The starting design was an antibody Fv set against a bacterial Excinuclease ABC subunit C sequence, where it sat over a helix and the loop that followed.

Target: MWYVYFLELSNNSIYIGFSNNLKQRVTAHNDKRVPATAALLPAKLKSYIAVETREKAMSLEKYFKLGSGRAFAKKRFL

Starting design: VH: QVQLVQSGAEVKKPGASVKVSCKASGYTFTSYQMHWVRQAPGQGLEWMGRIEPELDVTKYAPRLQDRVTMTRDTSTSTVYMELSSLRSEDTAVYYCARAGGGNSIAYWGQGTTVTVSS VL: DVVMTQSPLSLPVTLGQPASISCKSSQSVLLSNGINFLHWFQQRPGQSPRRLIYKASDRASGVPDRFSGSGSGTDFTLKISRVEAEDVGVYYCMQDLQRPNTFGQGTRLEIK

Predicted starting complex, target first:
């Protein structure tokens, strides 16, 4: 099972990523192991989507990073 | 205003366990890591571990990993630290400490003295 | 574990004079984003520690501006520009880039 996840950072921005172990990945963010978010902690898990394959997760992550995907996520579940 | 209020002093015999509580107020309890740090008499500070209350995720110092357990109760905004198989060298003041921005220790409780003696 | 080494361990100072405390880490505590995960705490006699400086040089709220931090990577310094009687206590550096978090041995500041 793969997850596309949305973290609210301390500046209220949304970080989007994917992982096969959501709990470990969110913990890695909050332990400063992810340089991209380490300056904007704590990070709060706002939402996630589970899919069967890594490739589907990557495709969804790419979609949600685009303007249309971001707008959809913000309106519907963020 | 962030407040961390710890349970009272404890006297224990070797081999027993101790459970210290830390009640948090003045902030969203689940948003910040809570750390535990101890200080033996006349000695420096030793990091014991931390808990992330939202996900109930812990990380312990390797030296204590087999004897320490950290838990939380989100309904009372309280974290607990339990240390088992106590020895005389576990005599110390035990502090809870909340992370601030950047998840670095920022706010400290008043400390709880644990004395382990025969 | 990252070993944090403070010097001096004992620091007698005349009131009104400057004080300087060194902290050296066995590994860099600088993250690729430019942040040093090195912090300074003060413990007055009979009290809990309090945060003085975080991220090497940022002064915590309510800390007088006579306290300053500097350094990067492995070498860090805490300075007090004019020591006051209330500054008596033990000063600790701590790194939290690598788990476990580790503290220096402490520097006891006393008025001579």
């Amino acid at each position: 099972m793969w997850y596309v996840y949305f973290l609210e950072l301390s500046n209220n921005s949304i970080y989007i990523g994917f992982s096969n172990n959501l709990k470990q990945r969110v913990t890695a963010h909050n332990d400063k192991r992810v340089p991209a978010t380490a300056a904007l902690l704590p990070a709060k898990l706002k939402s996630y989507i589970a899919v069967e394959t890594r490739e589907k997760a990557m495709s969804l992550e790419k979609y949600f990073k685009l303007g249309s995907g971001r707008a959809f996520a913000k309106k519907r579940f963020l | 205003q962030v407040q961390l209020v710890q349970s009272g002093a404890e006297v224990k015999k070797p081999g027993a366990s101790v459970k210290v509580s830390c009640k948090a107020s003045g902030y969203t309890f689940t948003s910040y890591q809570m750390h535990w740090v101890r200080q033996a008499p006349g000695q420096g500070l030793e990091w014991m571990g931390r808990i992330e209350p939202e996900l109930d995720v812990t990380k312990y110092a390797p030296r204590l990993q087999d004897r320490v357990t950290m838990t939380r109760d989100t309904s009372t905004s309280t974290v607990y630290m339990e240390l088992s198989s106590l020895r005389s060298e576990d005599t110390a003041v035990y502090y809870c400490a909340r992370a601030g921005g950047g998840n670095s220790i920022a706010y400290w409780g008043q400390g709880t003295t644990v004395t382990v003696s025969s | 574990d990252v070993v944090m080494t403070q010097s001096p361990l004992s620091l007698p100072v005349t009131l009104g004079q400057p004080a300087s405390i060194s902290c050296k880490s066995s590994q860099s505590v600088l993250l690729s984003n430019g942040i040093n995960f090195l912090h300074w705490f003060q413990q007055r006699p009979g009290q809990s520690p309090r945060r003085l400086i975080y991220k090497a040089s940022d002064r915590a709220s309510g800390v007088p501006d006579r306290f300053s931090g500097s350094g990067s990577g492995t070498d860090f310094t805490l300075k007090i520009s004019r020591v006051e009687a209330e500054d008596v206590g033990v000063y600790y550096c701590m790194q939290d880039l690598q788990r476990p978090n580790t503290f220096g041995q402490g520097t006891r500041l006393e008025i001579k």

Both the structures and the changes in binding came from computation, and none were tested by experiment. Numbering runs sequentially along each chain, not by an antibody scheme, and binder residues are marked VH or VL.

The interface had a charged centre. VH Arg50 and VL Arg99 formed salt bridges with target Asp31, while VL Asp96 paired with target Lys32. VH Gln33 and VH Asn103 hydrogen-bonded to target Asn30. On one side, VH Leu55 and VH Val57 lay along the helix; on the other, VH Tyr32 and VL Ile35 rested against the loop.

The first trial was VH G101W + VH S104E, at positions that only grazed target Leu41 and Lys32, respectively. The pair was predicted to weaken binding. The variant could not be placed reliably, so contacts offered no explanation, though added bulk or added charge may have disturbed CDR-H3.

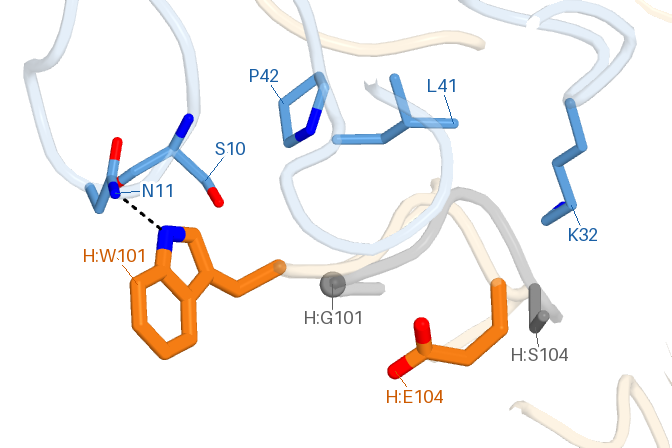
VH G101W + VH S104E near target Lys32, Leu41 and Pro42, with old side chains in gray, new ones in orange and target residues in blue. The close-ups each come from a single predicted structure, whose polar contacts are dashed; the description keeps to bonds found in a majority of the models.

Next came VH S104K + VL D96I. The serine had brushed target Lys32, and the aspartate had formed a salt bridge with it. This was a poorer predicted binder than the starting design, and its pose was uncertain. Removing the lysine's acidic partner while adding a positive charge nearby plausibly made the site less hospitable.

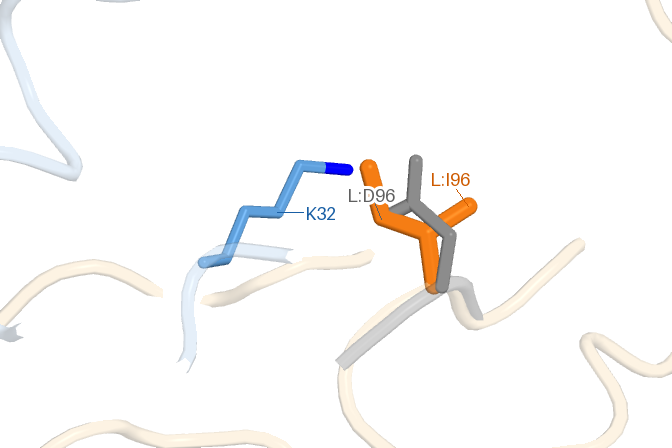
VL D96I beside target Lys32, with the variant laid onto the earlier design's pose.

In VH S31D + VH G102Y, the old serine lay at the edge of target Pro42, and the glycine shared a backbone hydrogen bond with target Leu41. The modelled interface improved, making this the running best. VH Asp31 formed a salt bridge with target Lys44. VH Tyr102 kept the backbone bond, added another from its backbone to target Lys32, and rested against target Ala39. Charge pairing, extra packing or both could have supplied the gain.

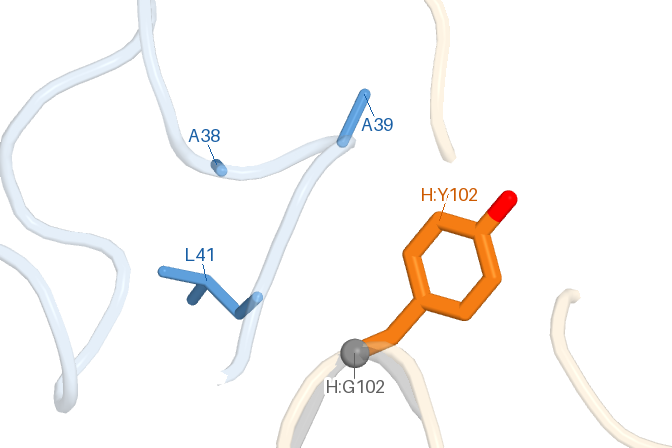
VH G102Y with target Ala38, Ala39 and Leu41.

VH S104E was then tried alone, again replacing the serine that skimmed target Lys32. It was predicted to weaken binding greatly, and no dependable pose emerged. An acid near a lysine might look attractive, but every variant with a long, charged residue here had lost ground, suggesting that the position needed something small.

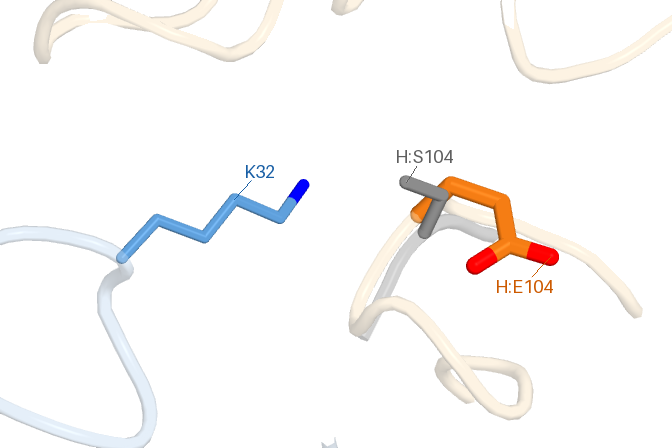
VH S104E beside target Lys32.

The fifth trial combined VH E52D + VL F37W. The glutamate sat close to the like charge of target Asp31, and the phenylalanine leaned on target Lys32. The modelled interface deteriorated sharply. With no trustworthy pose, neither substitution could be blamed, although aspartate did retain the negative charge that probably opposed the target's.

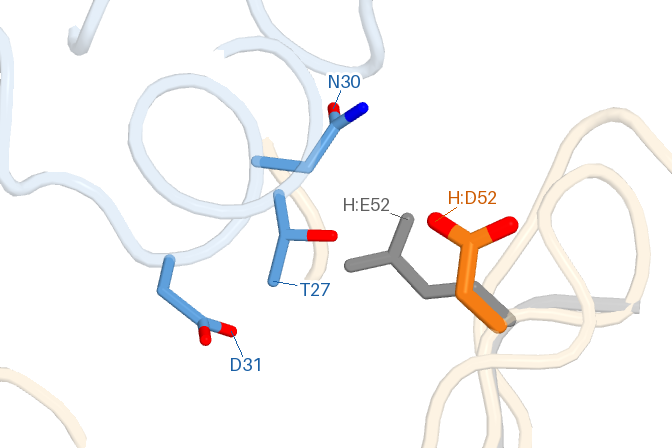
VH E52D, laid onto the earlier design's pose, with target Thr27, Asn30 and Asp31.

VH E54Q changed a glutamate in marginal contact with target Lys44 and Leu45. The result was a better predicted binder, and the substitution was carried forward. The glutamine hydrogen-bonded to the backbone of target Leu45, while VH Asn103 lost its backbone bond to target Lys32. Unlike a carboxylate, an amide can donate a hydrogen bond, which may have suited this strand.

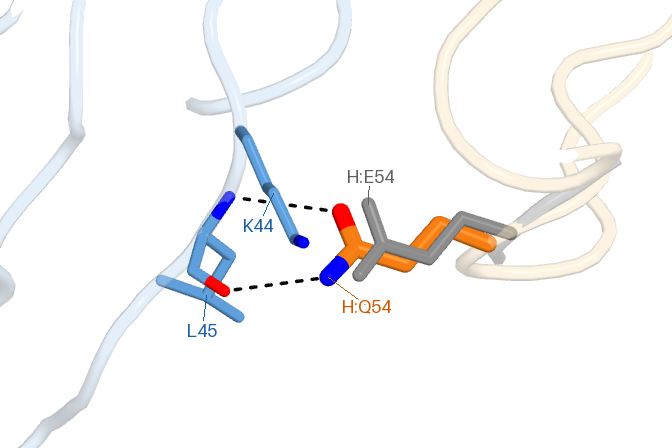
VH E54Q with target Lys44 and Leu45.

VL N33F replaced an asparagine that lightly touched target Pro35, Ala38 and Ala39. Predicted binding became much weaker. Yet the phenylalanine packed against target Pro35 and Ala39, and VL Leu31 gained contact with target Ala38. These contacts did not explain the loss; more packing was no guarantee of a better design.

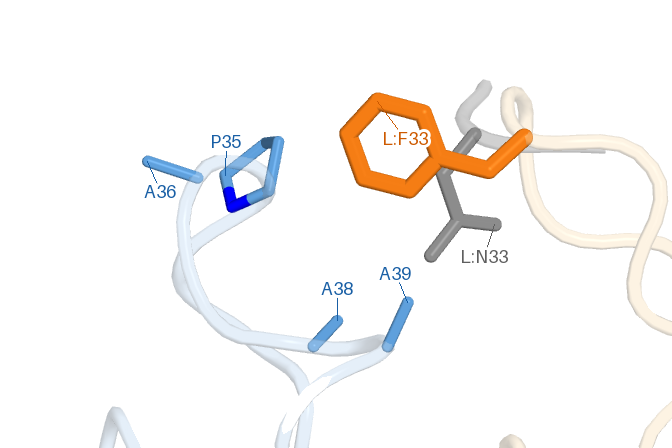
VL N33F with target Pro35, Ala36, Ala38 and Ala39.

The eighth trial was VH D31S + VH N103P. The aspartate had paired with target Lys44; the asparagine had hydrogen-bonded to the side chain and backbone of target Asn30 and lain against target Leu41 and Pro42. This made a far poorer predicted binder. The salt bridge vanished, the proline merely rested on target Lys32, and VH Tyr102 lost its backbone bonds, although VH Gln33 gained a hydrogen bond to target Asp31. Proline cannot donate hydrogen bonds and may have reshaped the loop, but its effect was inseparable from that of the lost charge.

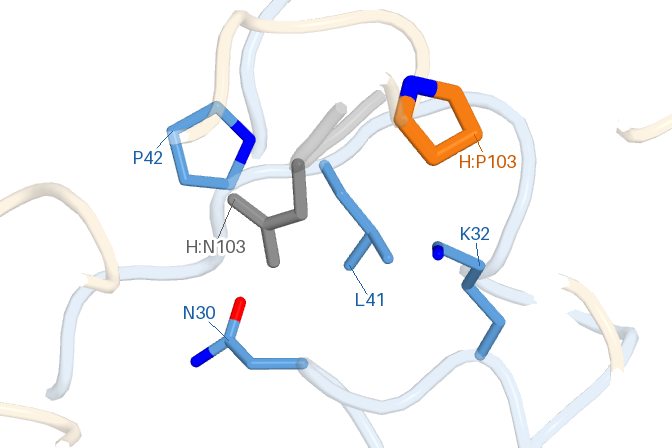
VH N103P with target Asn30, Lys32, Leu41 and Pro42.

VH G101N + VL S32D altered a glycine that skirted target Leu41 and Pro42 and a serine that just reached target Pro35. Together they were predicted to weaken binding substantially. The complex had no well-defined arrangement, leaving the cause unresolved.

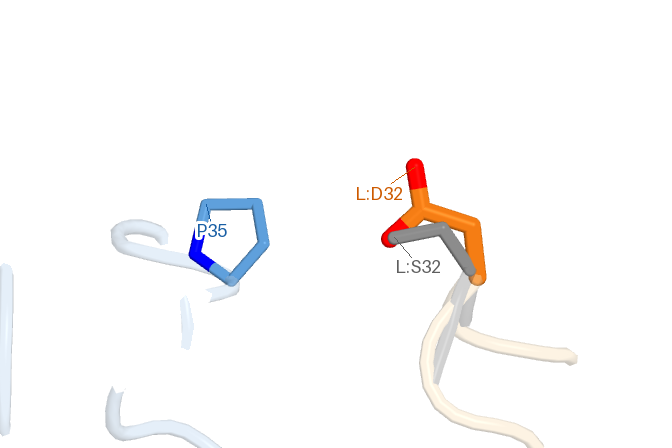
VL S32D near target Pro35, with the variant laid onto the earlier design's pose.

Then came VH E52L + VL F37W, again replacing the glutamate near target Asp31 and the phenylalanine against target Lys32. The modelled interface improved, and both substitutions entered the running best. The leucine packed against target Asn30, and the tryptophan spanned target Lys32 and Ala38. VL Leu97 gained a backbone hydrogen bond to target Arg33, while VH Tyr102 lost its bond to target Lys32. The same tryptophan had fared badly alongside VH Asp52 in a slightly different background, so exchanging repulsion for packing at that position probably mattered.

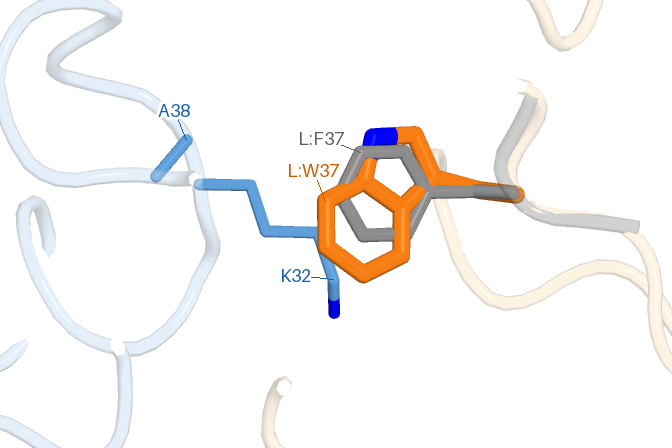
VL F37W with target Lys32 and Ala38.

VH L52N exchanged the leucine resting on target Asn30 for a polar residue of similar size. It gave a poorer predicted binder. The asparagine hardly reached target Asn30, and VH Gln33 lost its bond to that residue's backbone. Being uncharged was apparently not the whole story: leucine's nonpolar packing seemed to contribute too.

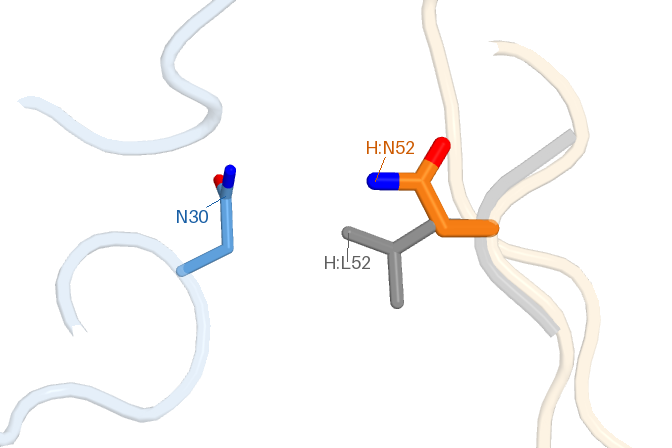
VH L52N beside target Asn30.

The twelfth trial was VH Y32W + VH Q54Y. The tyrosine lay against target Pro42, while the glutamine both packed against target Leu45 and hydrogen-bonded to its backbone. With these larger residues the modelled interface deteriorated. Both made the same kinds of contact as before, so the reason was not evident.

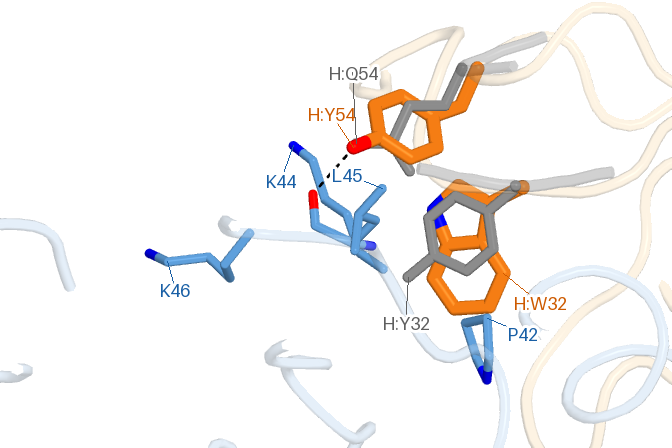
VH Y32W + VH Q54Y with target Pro42, Lys44, Leu45 and Lys46.

VH L52F + VL D96Y replaced the leucine on target Asn30 and an aspartate whose backbone then hydrogen-bonded to target Lys32. A much poorer predicted binder resulted, with no reliable placement. The rings may have crowded the centre, and, as in the second trial, removing the acid near the lysine may have been costly.

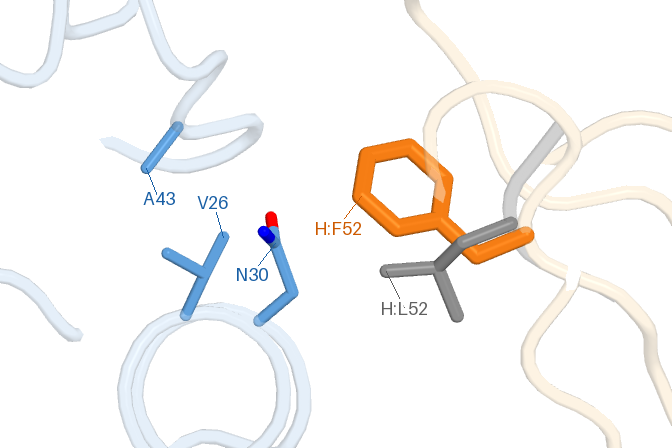
VH L52F with target Val26, Asn30 and Ala43.

In VH P53V + VL A60S, neither original residue had a consistent contact with the target. The pair was predicted to strengthen binding and joined the running best. The new residues made no lasting contact either. Replacing proline might have let CDR-H2 settle differently between VH Leu52 and VH Gln54, but that was conjecture, and neither substitution was tested alone.

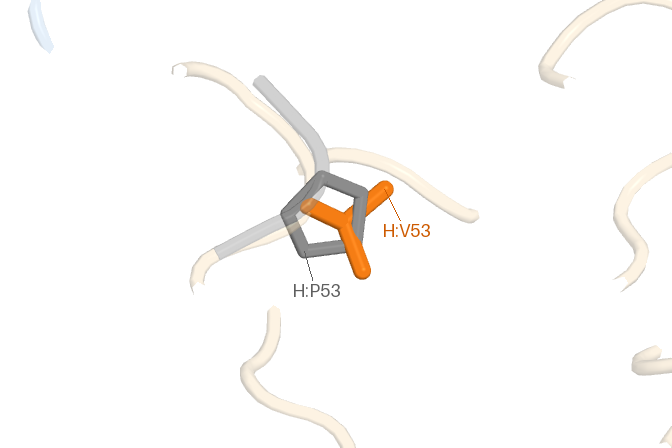
VH P53V, with no target residue close enough to be drawn.

VH G101R put arginine in place of the glycine that grazed target Leu41 and Pro42. Predicted binding was essentially unchanged, and the running best kept its glycine. The arginine touched the same residues just as lightly. The position could evidently accept a large side chain, so size alone was an unlikely explanation for the earlier losses involving it.

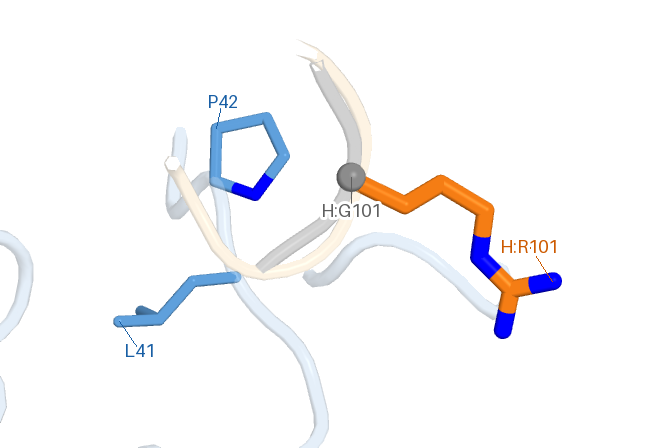
VH G101R with target Leu41 and Pro42.

VH Q54L + VH Y102G changed the glutamine that bonded to and lay against target Leu45, and the tyrosine that engaged target Ala39 and Leu41. The modelled interface deteriorated markedly. The leucine kept the packing but lost the hydrogen bond; the glycine kept the backbone bond to target Leu41 but lost the packing. VH Leu52 also lost its hold on target Asn30. Each replacement preserved only part of its predecessor's role, which likely accounted for the decline.

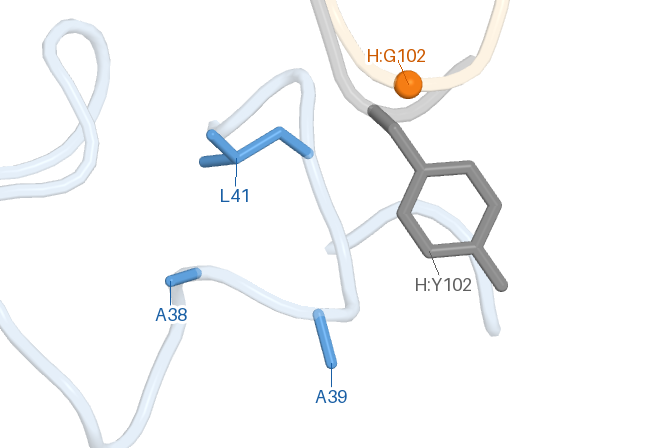
VH Y102G with target Ala38, Ala39 and Leu41.

The best design overall came from the fourteenth trial and carried VH S31D + E52L + P53V + E54Q + G102Y with VL F37W + A60S. It was a far better predicted binder than the starting design, and its interface was modelled with confidence.

Final design: VH: QVQLVQSGAEVKKPGASVKVSCKASGYTFTDYQMHWVRQAPGQGLEWMGRILVQLDVTKYAPRLQDRVTMTRDTSTSTVYMELSSLRSEDTAVYYCARAGGYNSIAYWGQGTTVTVSS VL: DVVMTQSPLSLPVTLGQPASISCKSSQSVLLSNGINWLHWFQQRPGQSPRRLIYKASDRSSGVPDRFSGSGSGTDFTLKISRVEAEDVGVYYCMQDLQRPNTFGQGTRLEIK

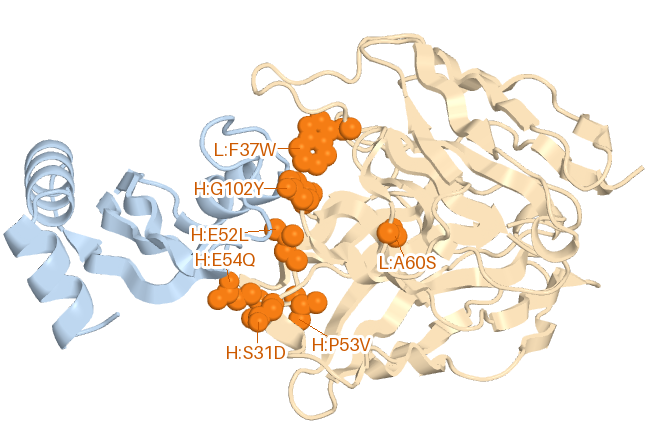
The whole final complex, with the target in pale blue, the binder in pale orange and side chains that differ from the start as orange spheres.

Taken together, the predictions favored matched charges at the centre: VH Arg50 and VL Arg99 for target Asp31, and VL Asp96 for target Lys32. Beside target Asn30, they favored hydrogen bonding from VH Asn103 and a medium-sized nonpolar side chain, VH Leu52. At the strand, they favored a neutral amide, VH Gln54, for the backbone of target Leu45. The better designs also had an acid, VH Asp31, facing target Lys44, and the aromatic VH Tyr102 and VL Trp37 against the target's loop, though each arrived with another substitution. VH Tyr32, VH Leu55, VH Val57 and VL Ile35 supplied the surrounding packing.

The predictions disfavored glutamate in place of VH Ser104, phenylalanine in place of VL Asn33, and acidic or polar replacements for VH Leu52. Combinations that removed VL Asp96 or VH Asn103 also fared poorly, and adding ring size or contact area was not dependably rewarded.